We start with an antibody Fv lying across a helix, several loops and the N-terminus of its target, an antibiotic biosynthesis monooxygenase from Acidisoma. Every structure and outcome here is a model prediction, so experiments might show something different.

The target sequence is: MTKPIDILAVLPLRAGYENDIFAAAMRCALESRKEAGCLMYQPYRSQGDHPKLVFIERWHDESAIAFHENTPHFKAFIAFTEGKLANPPEILRLDEIA

The starting design is: VH: EVQLVESGGGLVQPGGSLRLSCVASGFTVNDYDMNWVRQAPGKGLEWLSYIIGGSDRKYYADSVKGRFTISRDNAKNSMYLQMNSLRAEDTAVYYCVRRDVVELGGRDFHQFGSWGQGTLVTVSS VL: DIVMTQSPLSLPVTPGEPASISCRSSQSLKSRYGSFLDWYLQKPGQSPQLLIYLASKRYSGVPDRFSGSGSGTDFTLKISRVEAEDVGVYYCMQNLAPYTFGQGTRLEIK

A model of the two together, with the target as the first chain:
């Protein structure tokens, strides 16, 4: 049985780069949503004192994620974040609690 | 035992329509991604469409987008391909294919492991 | 779309000898879990059957004389000793949607 893969990606941001990073995240999201294996792709900004960029994503399967990571829009976003993160990203694969 | 049986192929004129059926046994069709793949006579394999297990999400190759519709009937454990505006280049054997799951290292990977015998569609004046 | 190119397209082989088939993709198929490249065999009059997945993993029931190798864009299927039952057309397929197949390699006993 095929089960979707849920991902939470948390990117802590260095101060001063928030607006640029959010714009880049939205450009990446618009292209990512066009991918056949992308079921959901939404960037968020965290509330509170410490800015974080958070992606909530749902992918059809492992091949969908592999395809995504090889796209020009994903690679462009990763390159754009260089030097702009406060800490390495945290990537969580999630199982739904039912 | 997993089985996929296609039917509904035949001779049709250009511009015509056909509906192909795939009856599944040995598994629940809604639990798997179901696909159509075709093979023109003497030619290679071409993936056409899938419908995602457990949802109504559907995807199509550019060659058939807008003309072909995949669907699933869970009560009959069946999948269908409605083919409209048929062209000579649609002449092929059409295969129903299940994406099988293989667990490796705690992760699931998916391959075209279960194929029907195919049904022939001929589009000719 | 990712274009898959196979060579040779026709492969006559003497029984008991090795065979090698190449497949190249127009884009990388690499991931952290391996390359998303599968090999299929279509025997005469039959539907395709899966041989190799993730470039190098043998599918259940596939004899160990079949092996796959390669990463990224260049892949090879090898048959260490060809048997009469190995006759058919071999296809590589990239397993990133939308899926695409190579043109096929017809293996024959000469």
């Amino acid at each position: 049985m095929t089960k979707p893969i849920d991902i939470l990606a948390v990117l802590p941001l260095r101060a001063g780069y928030e607006n640029d990073i959010f714009a880049a995240a939205m450009r990446c999201a618009l292209e990512s949503r066009k991918e056949a294996g992308c079921l959901m792709y939404q960037p968020y900004r965290s509330q509170g004192d410490h800015p974080k960029l958070v992606f909530i994503e749902r992918w059809h399967d492992e091949s969908a994620i592999a395809f995504h990571e090889n796209t020009p829009h994903f690679k462009a976003f990763i390159a754009f974040t260089e030097g702009k993160l406060a800490n390495p990203p945290e990537i969580l694969r999630l199982d739904e609690i039912a | 035992e997993v089985q996929l049986v296609e039917s509904g192929g035949g001779l049709v004129q250009p511009g015509g329509s056909l509906r192909l059926s795939c009856v599944a046994s040995g598994f629940t069709v809604n639990d798997y991604d179901m696909n159509w793949v075709r093979q023109a006579p003497g030619k290679g394999l071409e993936w056409l469409s899938y419908i995602i297990g457990g949802s109504d999400r559907k995807y199509y190759a550019d060659s058939v987008k807008g003309r072909f519709t995949i669907s699933r009937d869970n009560a009959k454990n069946s999948m269908y391909l409605q083919m409209n505006s048929l062209r000579a280049e649609d002449t092929a054997v059409y295969y129903c294919v299940r994406r099988d799951v293989v667990e490796l290292g705690g992760r699931d990977f998916h391959q075209f492991g279960s194929w029907g015998q195919g049904t022939l569609v001929t589009v000719s004046s | 779309d990712i274009v898959m190119t196979q060579s040779p397209l026709s492969l006559p082989v003497t029984p008991g000898e090795p065979a090698s088939i190449s497949c190249r993709s127009s884009q990388s198929l690499k991931s952290r879990y391996g390359s998303f490249l599968d090999w299929y065999l279509q025997k005469p009059g039959q539907s395709p059957q899966l041989l190799i997945y993730l470039a190098s993993k043998r599918y259940s029931g596939v004899p160990d004389r079949f092996s796959g190798s390669g990463s990224g864009t260049d892949f090879t299927l090898k048959i260490s000793r060809v048997e009469a039952e190995d006759v058919g057309v071999y296809y590589c397929m990239q397993n990133l949607a939308p899926y695409t197949f190579g043109q096929g390699t017809r293996l024959e006993i000469k």

Numbering runs sequentially along each chain, without an antibody scheme. Binder residues carry VH or VL, and residues with neither label belong to the target.

On the heavy side, CDR-H1 meets the target's M1 and T2, while CDR-H2 lies against A36, L39 and H60. In CDR-H3, VH R99 and VH R107 form salt bridges with D61 and E62, respectively. The light chain covers the helical stretch from E62 to N70. Each candidate is built on the best design so far, the incumbent, and judged against it.

Our first candidate is VL S31F, and the modelled interaction gets weaker. The original serine, in CDR-L1, only grazes A66 on the target helix. With phenylalanine there is no reliable pose to inspect, but a large ring may be hard to fit so close to the helix. We keep the starting design.

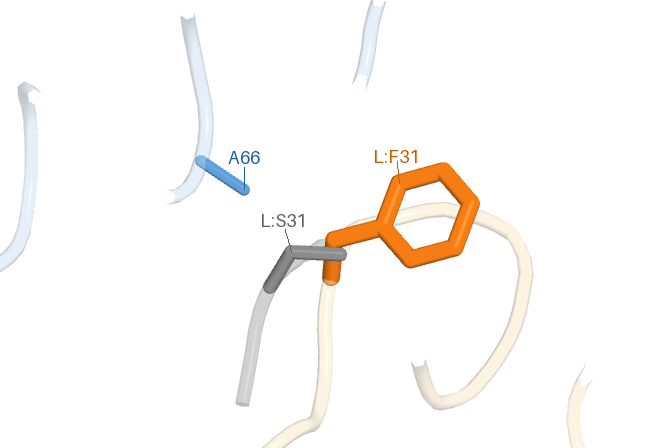
VL S31F is shown near target A66, with the old side chain gray, the new one orange and target residues blue, as in every close-up. Each close-up shows one of several predicted models, with close polar atoms joined by dashes; the description keeps to bonds found in a majority of the models.

Next come VH Y50V and VH Y59T together, for a predicted loss. In the incumbent's CDR-H2, VH Y50 brushes A36, while VH Y59 rests against it and hydrogen-bonds to its backbone. The candidate cannot be placed with confidence. Two short, branched side chains may fail to reach this loop, though we cannot separate their effects.

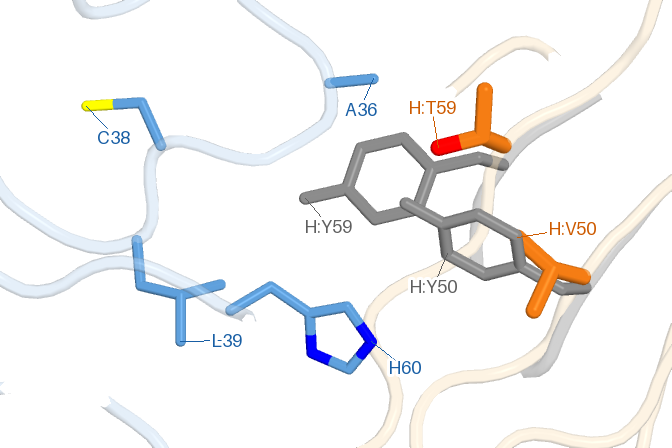
VH Y59T and VH Y50V are overlaid on the incumbent's pose beside target A36, C38, L39 and H60.

With VH D33Y, computed binding goes down. This CDR-H1 aspartate sits close to the like charge of D61, but it also lies against H60 and hydrogen-bonds to it. Where the tyrosine would sit is uncertain. A compact polar partner for the histidine may be worth more than relief from that repulsion.

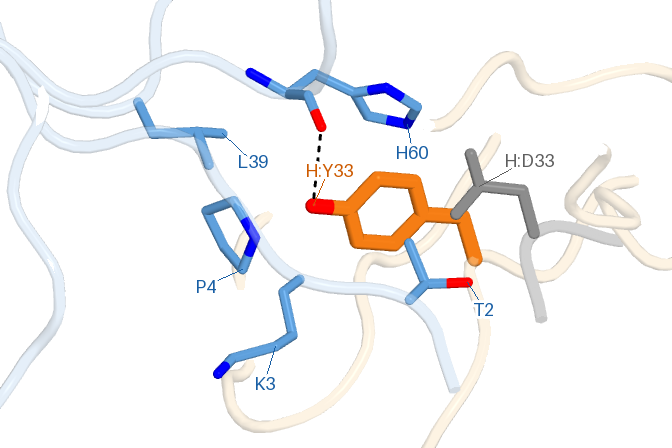
VH D33Y appears with target T2, K3, P4, L39 and H60.

The CDR-H3 pair VH R107Y and VH D108Y is far inferior by the score. The arginine forms a salt bridge with E62 and leans on R93 despite their shared charge, whereas the aspartate hardly meets E62. No dependable pose emerges for the double tyrosine. Losing the salt bridge is a plausible cause, but so is a change in the loop's shape.

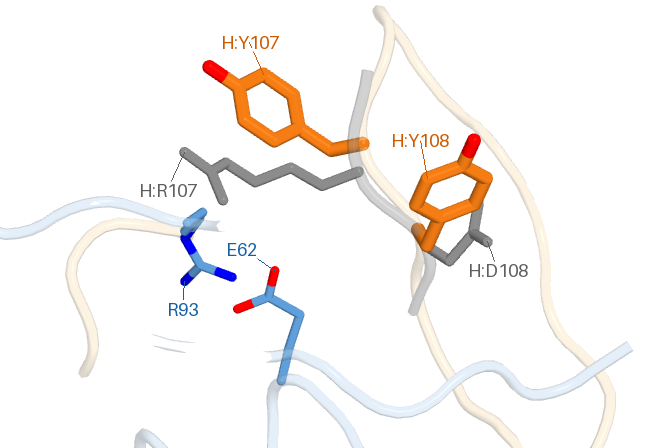
VH R107Y and VH D108Y are superimposed on the incumbent's pose near target E62 and R93.

Back in CDR-L1, VL R32N is predicted to be harmful. The arginine pairs with E69, and a shorter, neutral asparagine cannot supply that salt bridge. This may explain the result, although the candidate's own placement is too uncertain to check.

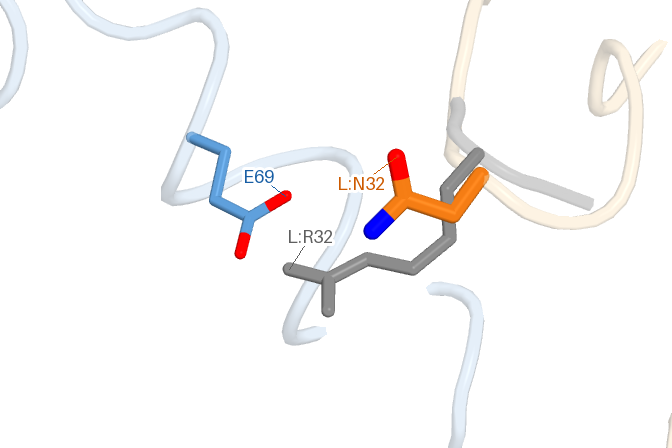
VL R32N is drawn beside target E69.

Combining VH Y50T with VH R57F gives a large predicted loss. VH Y50 has only a glancing contact with A36, but VH R57 lies along L39 and hydrogen-bonds to the backbone of C38. A phenylalanine side chain cannot donate that bond. With two mutations and no trustworthy pose, this is only a possible explanation. The starting design is still the incumbent.

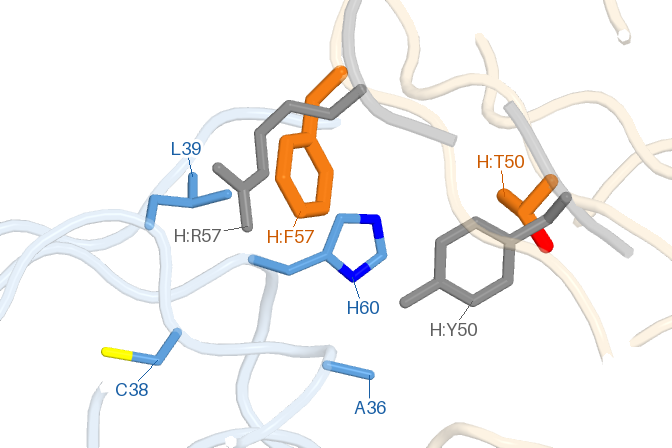
VH R57F and VH Y50T are shown with target A36, C38, L39 and H60.

Now take VH I52F: the modelled interaction gets much stronger. Isoleucine at this CDR-H2 position contacts H60, while phenylalanine reaches both H60 and L39. Elsewhere, VH R107 settles against E62. The broad, flat ring probably covers the histidine and the neighboring leucine more fully than a branched chain can. This single mutation earns the credit, and we carry it forward.

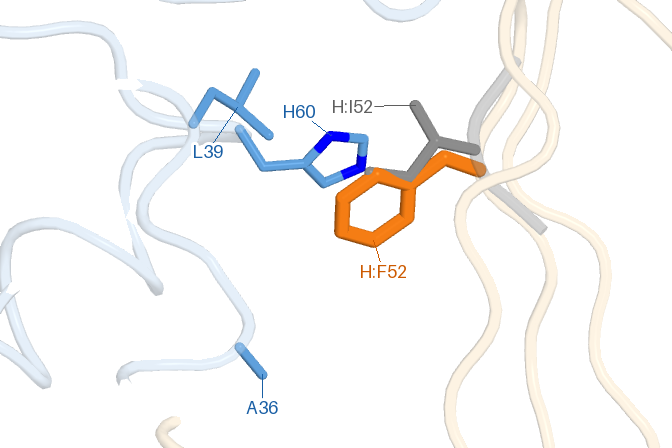
VH I52F is seen with target A36, L39 and H60.

On that new incumbent, VL A97L sends computed binding sharply down. The CDR-L3 alanine just skims F67. Leucine instead rests on A36, and its neighbor VL L96 picks up contact with S63. These contacts do not explain the loss. The alanine stays.

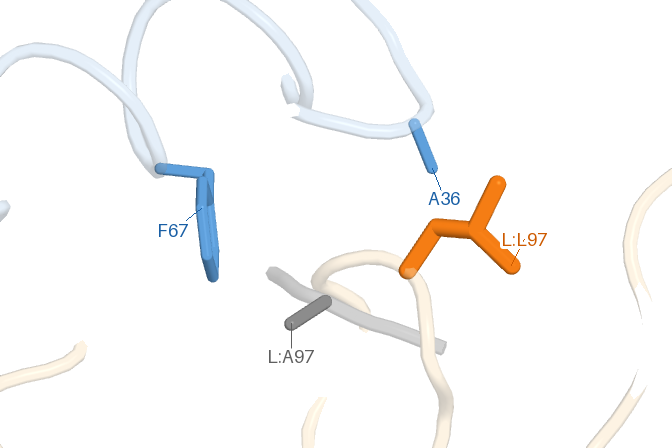
VL A97L is shown alongside target A36 and F67.

Together, VH Y50D and VL Y33F are predicted to be very harmful. Both tyrosines make only faint contacts in the incumbent, VH Y50 with A36 and VL Y33 with E62 and R93. The aspartate finds no consistent partner, and the phenylalanine merely brushes E62. Although VL L96 gains contact with S63, VH R99 loses its salt bridge to D61. Perhaps the added negative charge disturbs that pairing, but neither mutation is tested alone, and neither is kept.

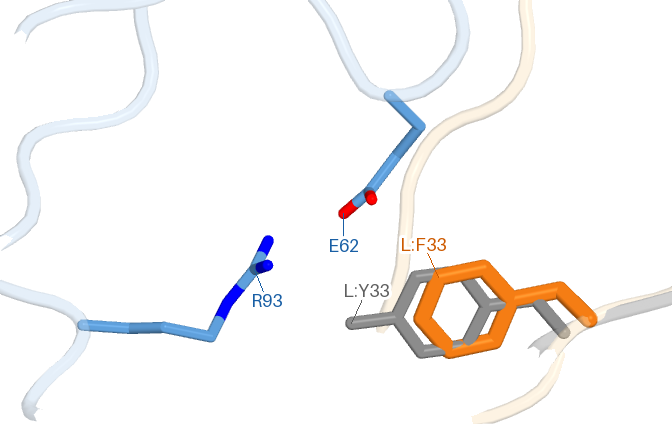
VL Y33F appears near target E62 and R93.

With VL F36T, the modelled interaction becomes much weaker. This CDR-L1 phenylalanine spreads across E62, S63 and A66 on the target helix. The threonine candidate has no well-defined pose, but such a small side chain is unlikely to cover the same surface. We retain the ring.

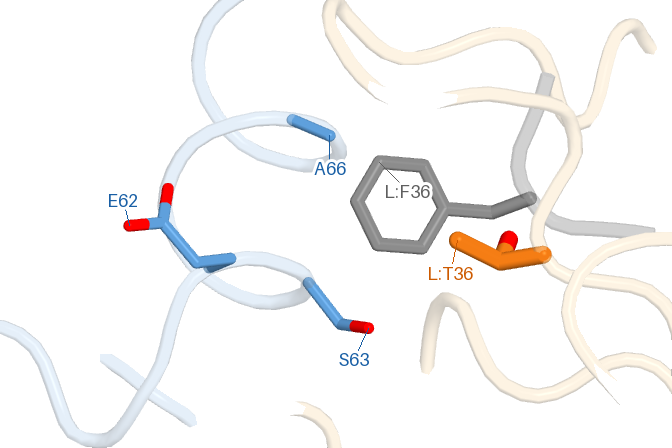
VL F36T is drawn with target E62, S63 and A66.

Pairing VH D31E with VH Y59Q brings a predicted gain. In CDR-H1, glutamate preserves both the contact with M1 and the backbone-to-backbone hydrogen bond with T2. In CDR-H2, glutamine still touches A36, though here without the tyrosine's hydrogen bond. Meanwhile, VH F52 gains contacts with A36 and G37. The benefit may come from better seating of that ring, but we cannot assign it to either mutation. Both join the incumbent.

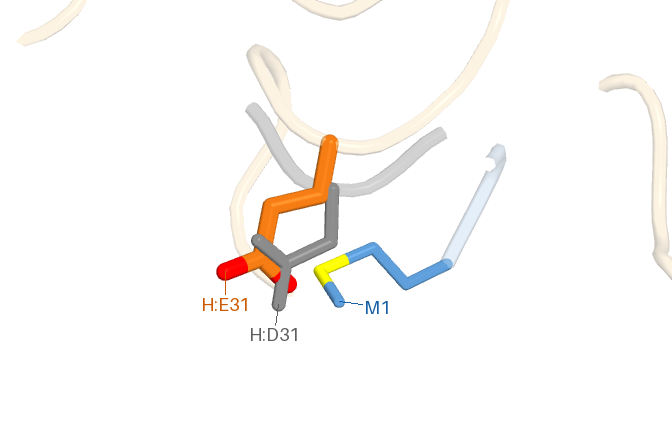
VH D31E is shown next to target M1.

The candidate with VL S31D and VL L96G is markedly inferior by the score. In this incumbent, VL S31 sits against A66, and VL L96 covers A66 and F67. The new arrangement is unresolved. Glycine removes a hydrophobic side chain and may loosen CDR-L3, while aspartate would put a charge beside a nonpolar residue. Either could be costly, and both are dropped.

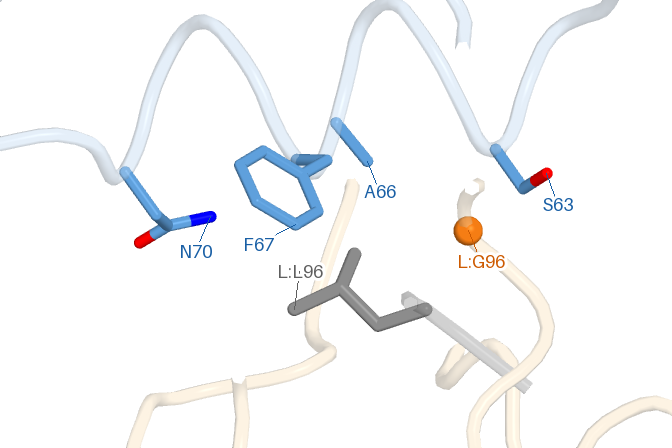
VL L96G is seen with target S63, A66, F67 and N70.

With VL L96M and VL A97L, computed binding goes up. Methionine keeps the contacts with A66 and F67 and adds S63. The new leucine trades alanine's contact with F67 for A36 and H60. The pose also shifts: VH Y50 meets H60 and VH F52 reaches T2 and K3, while VH Y32 loses its packing and hydrogen bond with M1, and VH D33 no longer presses against H60.

Recall that VL A97L alone gives a large predicted loss. A flexible methionine next door may help accommodate it, but the heavy chain has also changed since that comparison. We carry both mutations forward without crediting either alone.

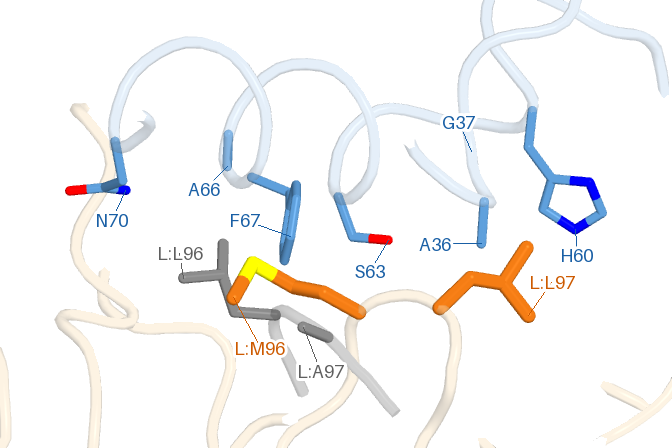
VL L96M and VL A97L are shown among target A36, G37, H60, S63, A66, F67 and N70.

In the same loop, VL N95D with VL M96I produces a steep predicted loss. The aspartate retains the hydrogen bond to S63, which comes from the binder's backbone. Isoleucine touches S63 and F67 but misses A66, and VL S28 loses its hydrogen bond to N70. The branched side chain may fit the helix less well, or the added charge may be unwelcome near D61 and E62. The incumbent stands.

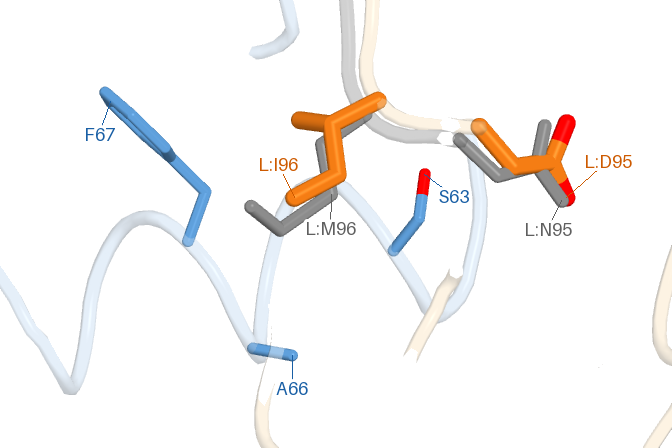
VL M96I and VL N95D appear beside target S63, A66 and F67.

Making VH R57V and VH R99Y together weakens the modelled interaction greatly. In the incumbent, VH R57 lies on L39 and hydrogen-bonds to H60, while VH R99 forms the salt bridge with D61. We have no reliable pose for the candidate, but valine's side chain cannot hydrogen-bond and tyrosine lacks the positive charge, so lost polar contacts are a likely cause. Both arginines stay.

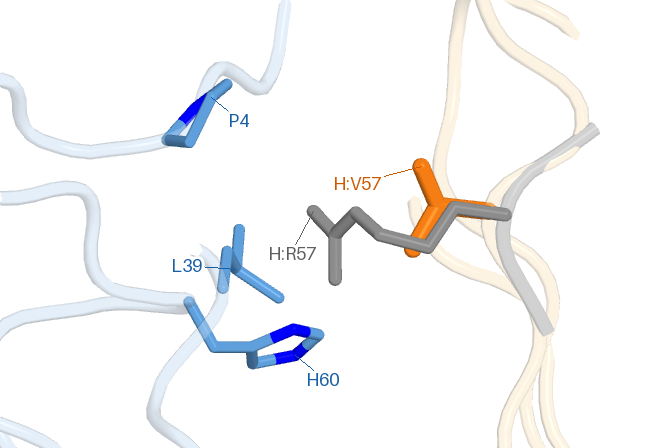
VH R57V is overlaid on the incumbent's pose near target P4, L39 and H60.

For VH F52I with VL Y99L, computed binding falls a long way. The phenylalanine spans T2, K3, P4 and H60, and the restored isoleucine keeps only H60. In CDR-L3, the tyrosine grazes H60 and D61, whereas leucine makes no lasting contact. Hydrogen bonds from VH E31 to T2 and from VH R57 to H60 disappear, as does the contact of VH Y50 with H60. VL Y33 gains contact with E62, but VH D33 now sits near the like-charged D61. The result fits the earlier evidence for VH F52, although the light-chain mutation may contribute. Neither is adopted.

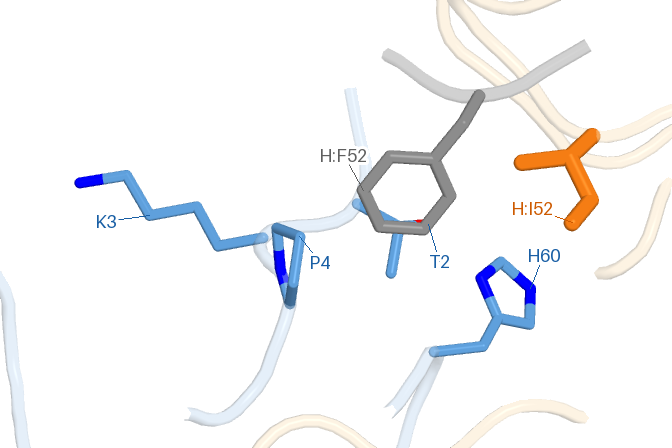
VH F52I is drawn with target T2, K3, P4 and H60.

The best design overall therefore carries VH D31E, VH I52F, VH Y59Q, VL L96M and VL A97L. It is far superior to the start by the score, and its interface is predicted with confidence.

Its sequence is: VH: EVQLVESGGGLVQPGGSLRLSCVASGFTVNEYDMNWVRQAPGKGLEWLSYIFGGSDRKQYADSVKGRFTISRDNAKNSMYLQMNSLRAEDTAVYYCVRRDVVELGGRDFHQFGSWGQGTLVTVSS VL: DIVMTQSPLSLPVTPGEPASISCRSSQSLKSRYGSFLDWYLQKPGQSPQLLIYLASKRYSGVPDRFSGSGSGTDFTLKISRVEAEDVGVYYCMQNMLPYTFGQGTRLEIK

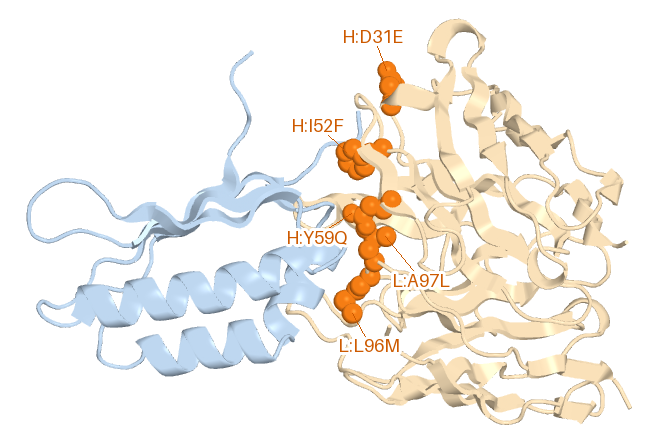
The whole final complex is shown with the target pale blue, the binder pale orange and the side chains that differ from the start as orange spheres.

So what does this target want from a binder? Around H60 and the N-terminus, the predictions favor an aromatic ring at VH 52, the only gain traced to a single mutation. They also favor keeping VH D33 and VH R57 as hydrogen-bond partners for H60. At the edges, VH E31 holds T2 through its backbone, and VH Q59 hydrogen-bonds to the backbone of A36 in the final model. The acidic D61 and E62 appear best served by positive charges at VH R99 and VH R107, though that evidence comes from paired mutations.

Along the helix bearing S63, A66 and F67, the predictions favor hydrophobic cover from a ring at VL 36 and a long, flexible side chain such as methionine at VL 96. Leucine at VL 97 reaches A36 and H60, but is favored only in the company of other changes.

The predictions argue against large rings at VL 31 and VH 33, shrinking VL F36, and replacing VL R32 with a short neutral residue. More tentatively, they disfavor smaller residues at VH 50, glycine or isoleucine at VL 96, and new negative charges near the target's acidic pair.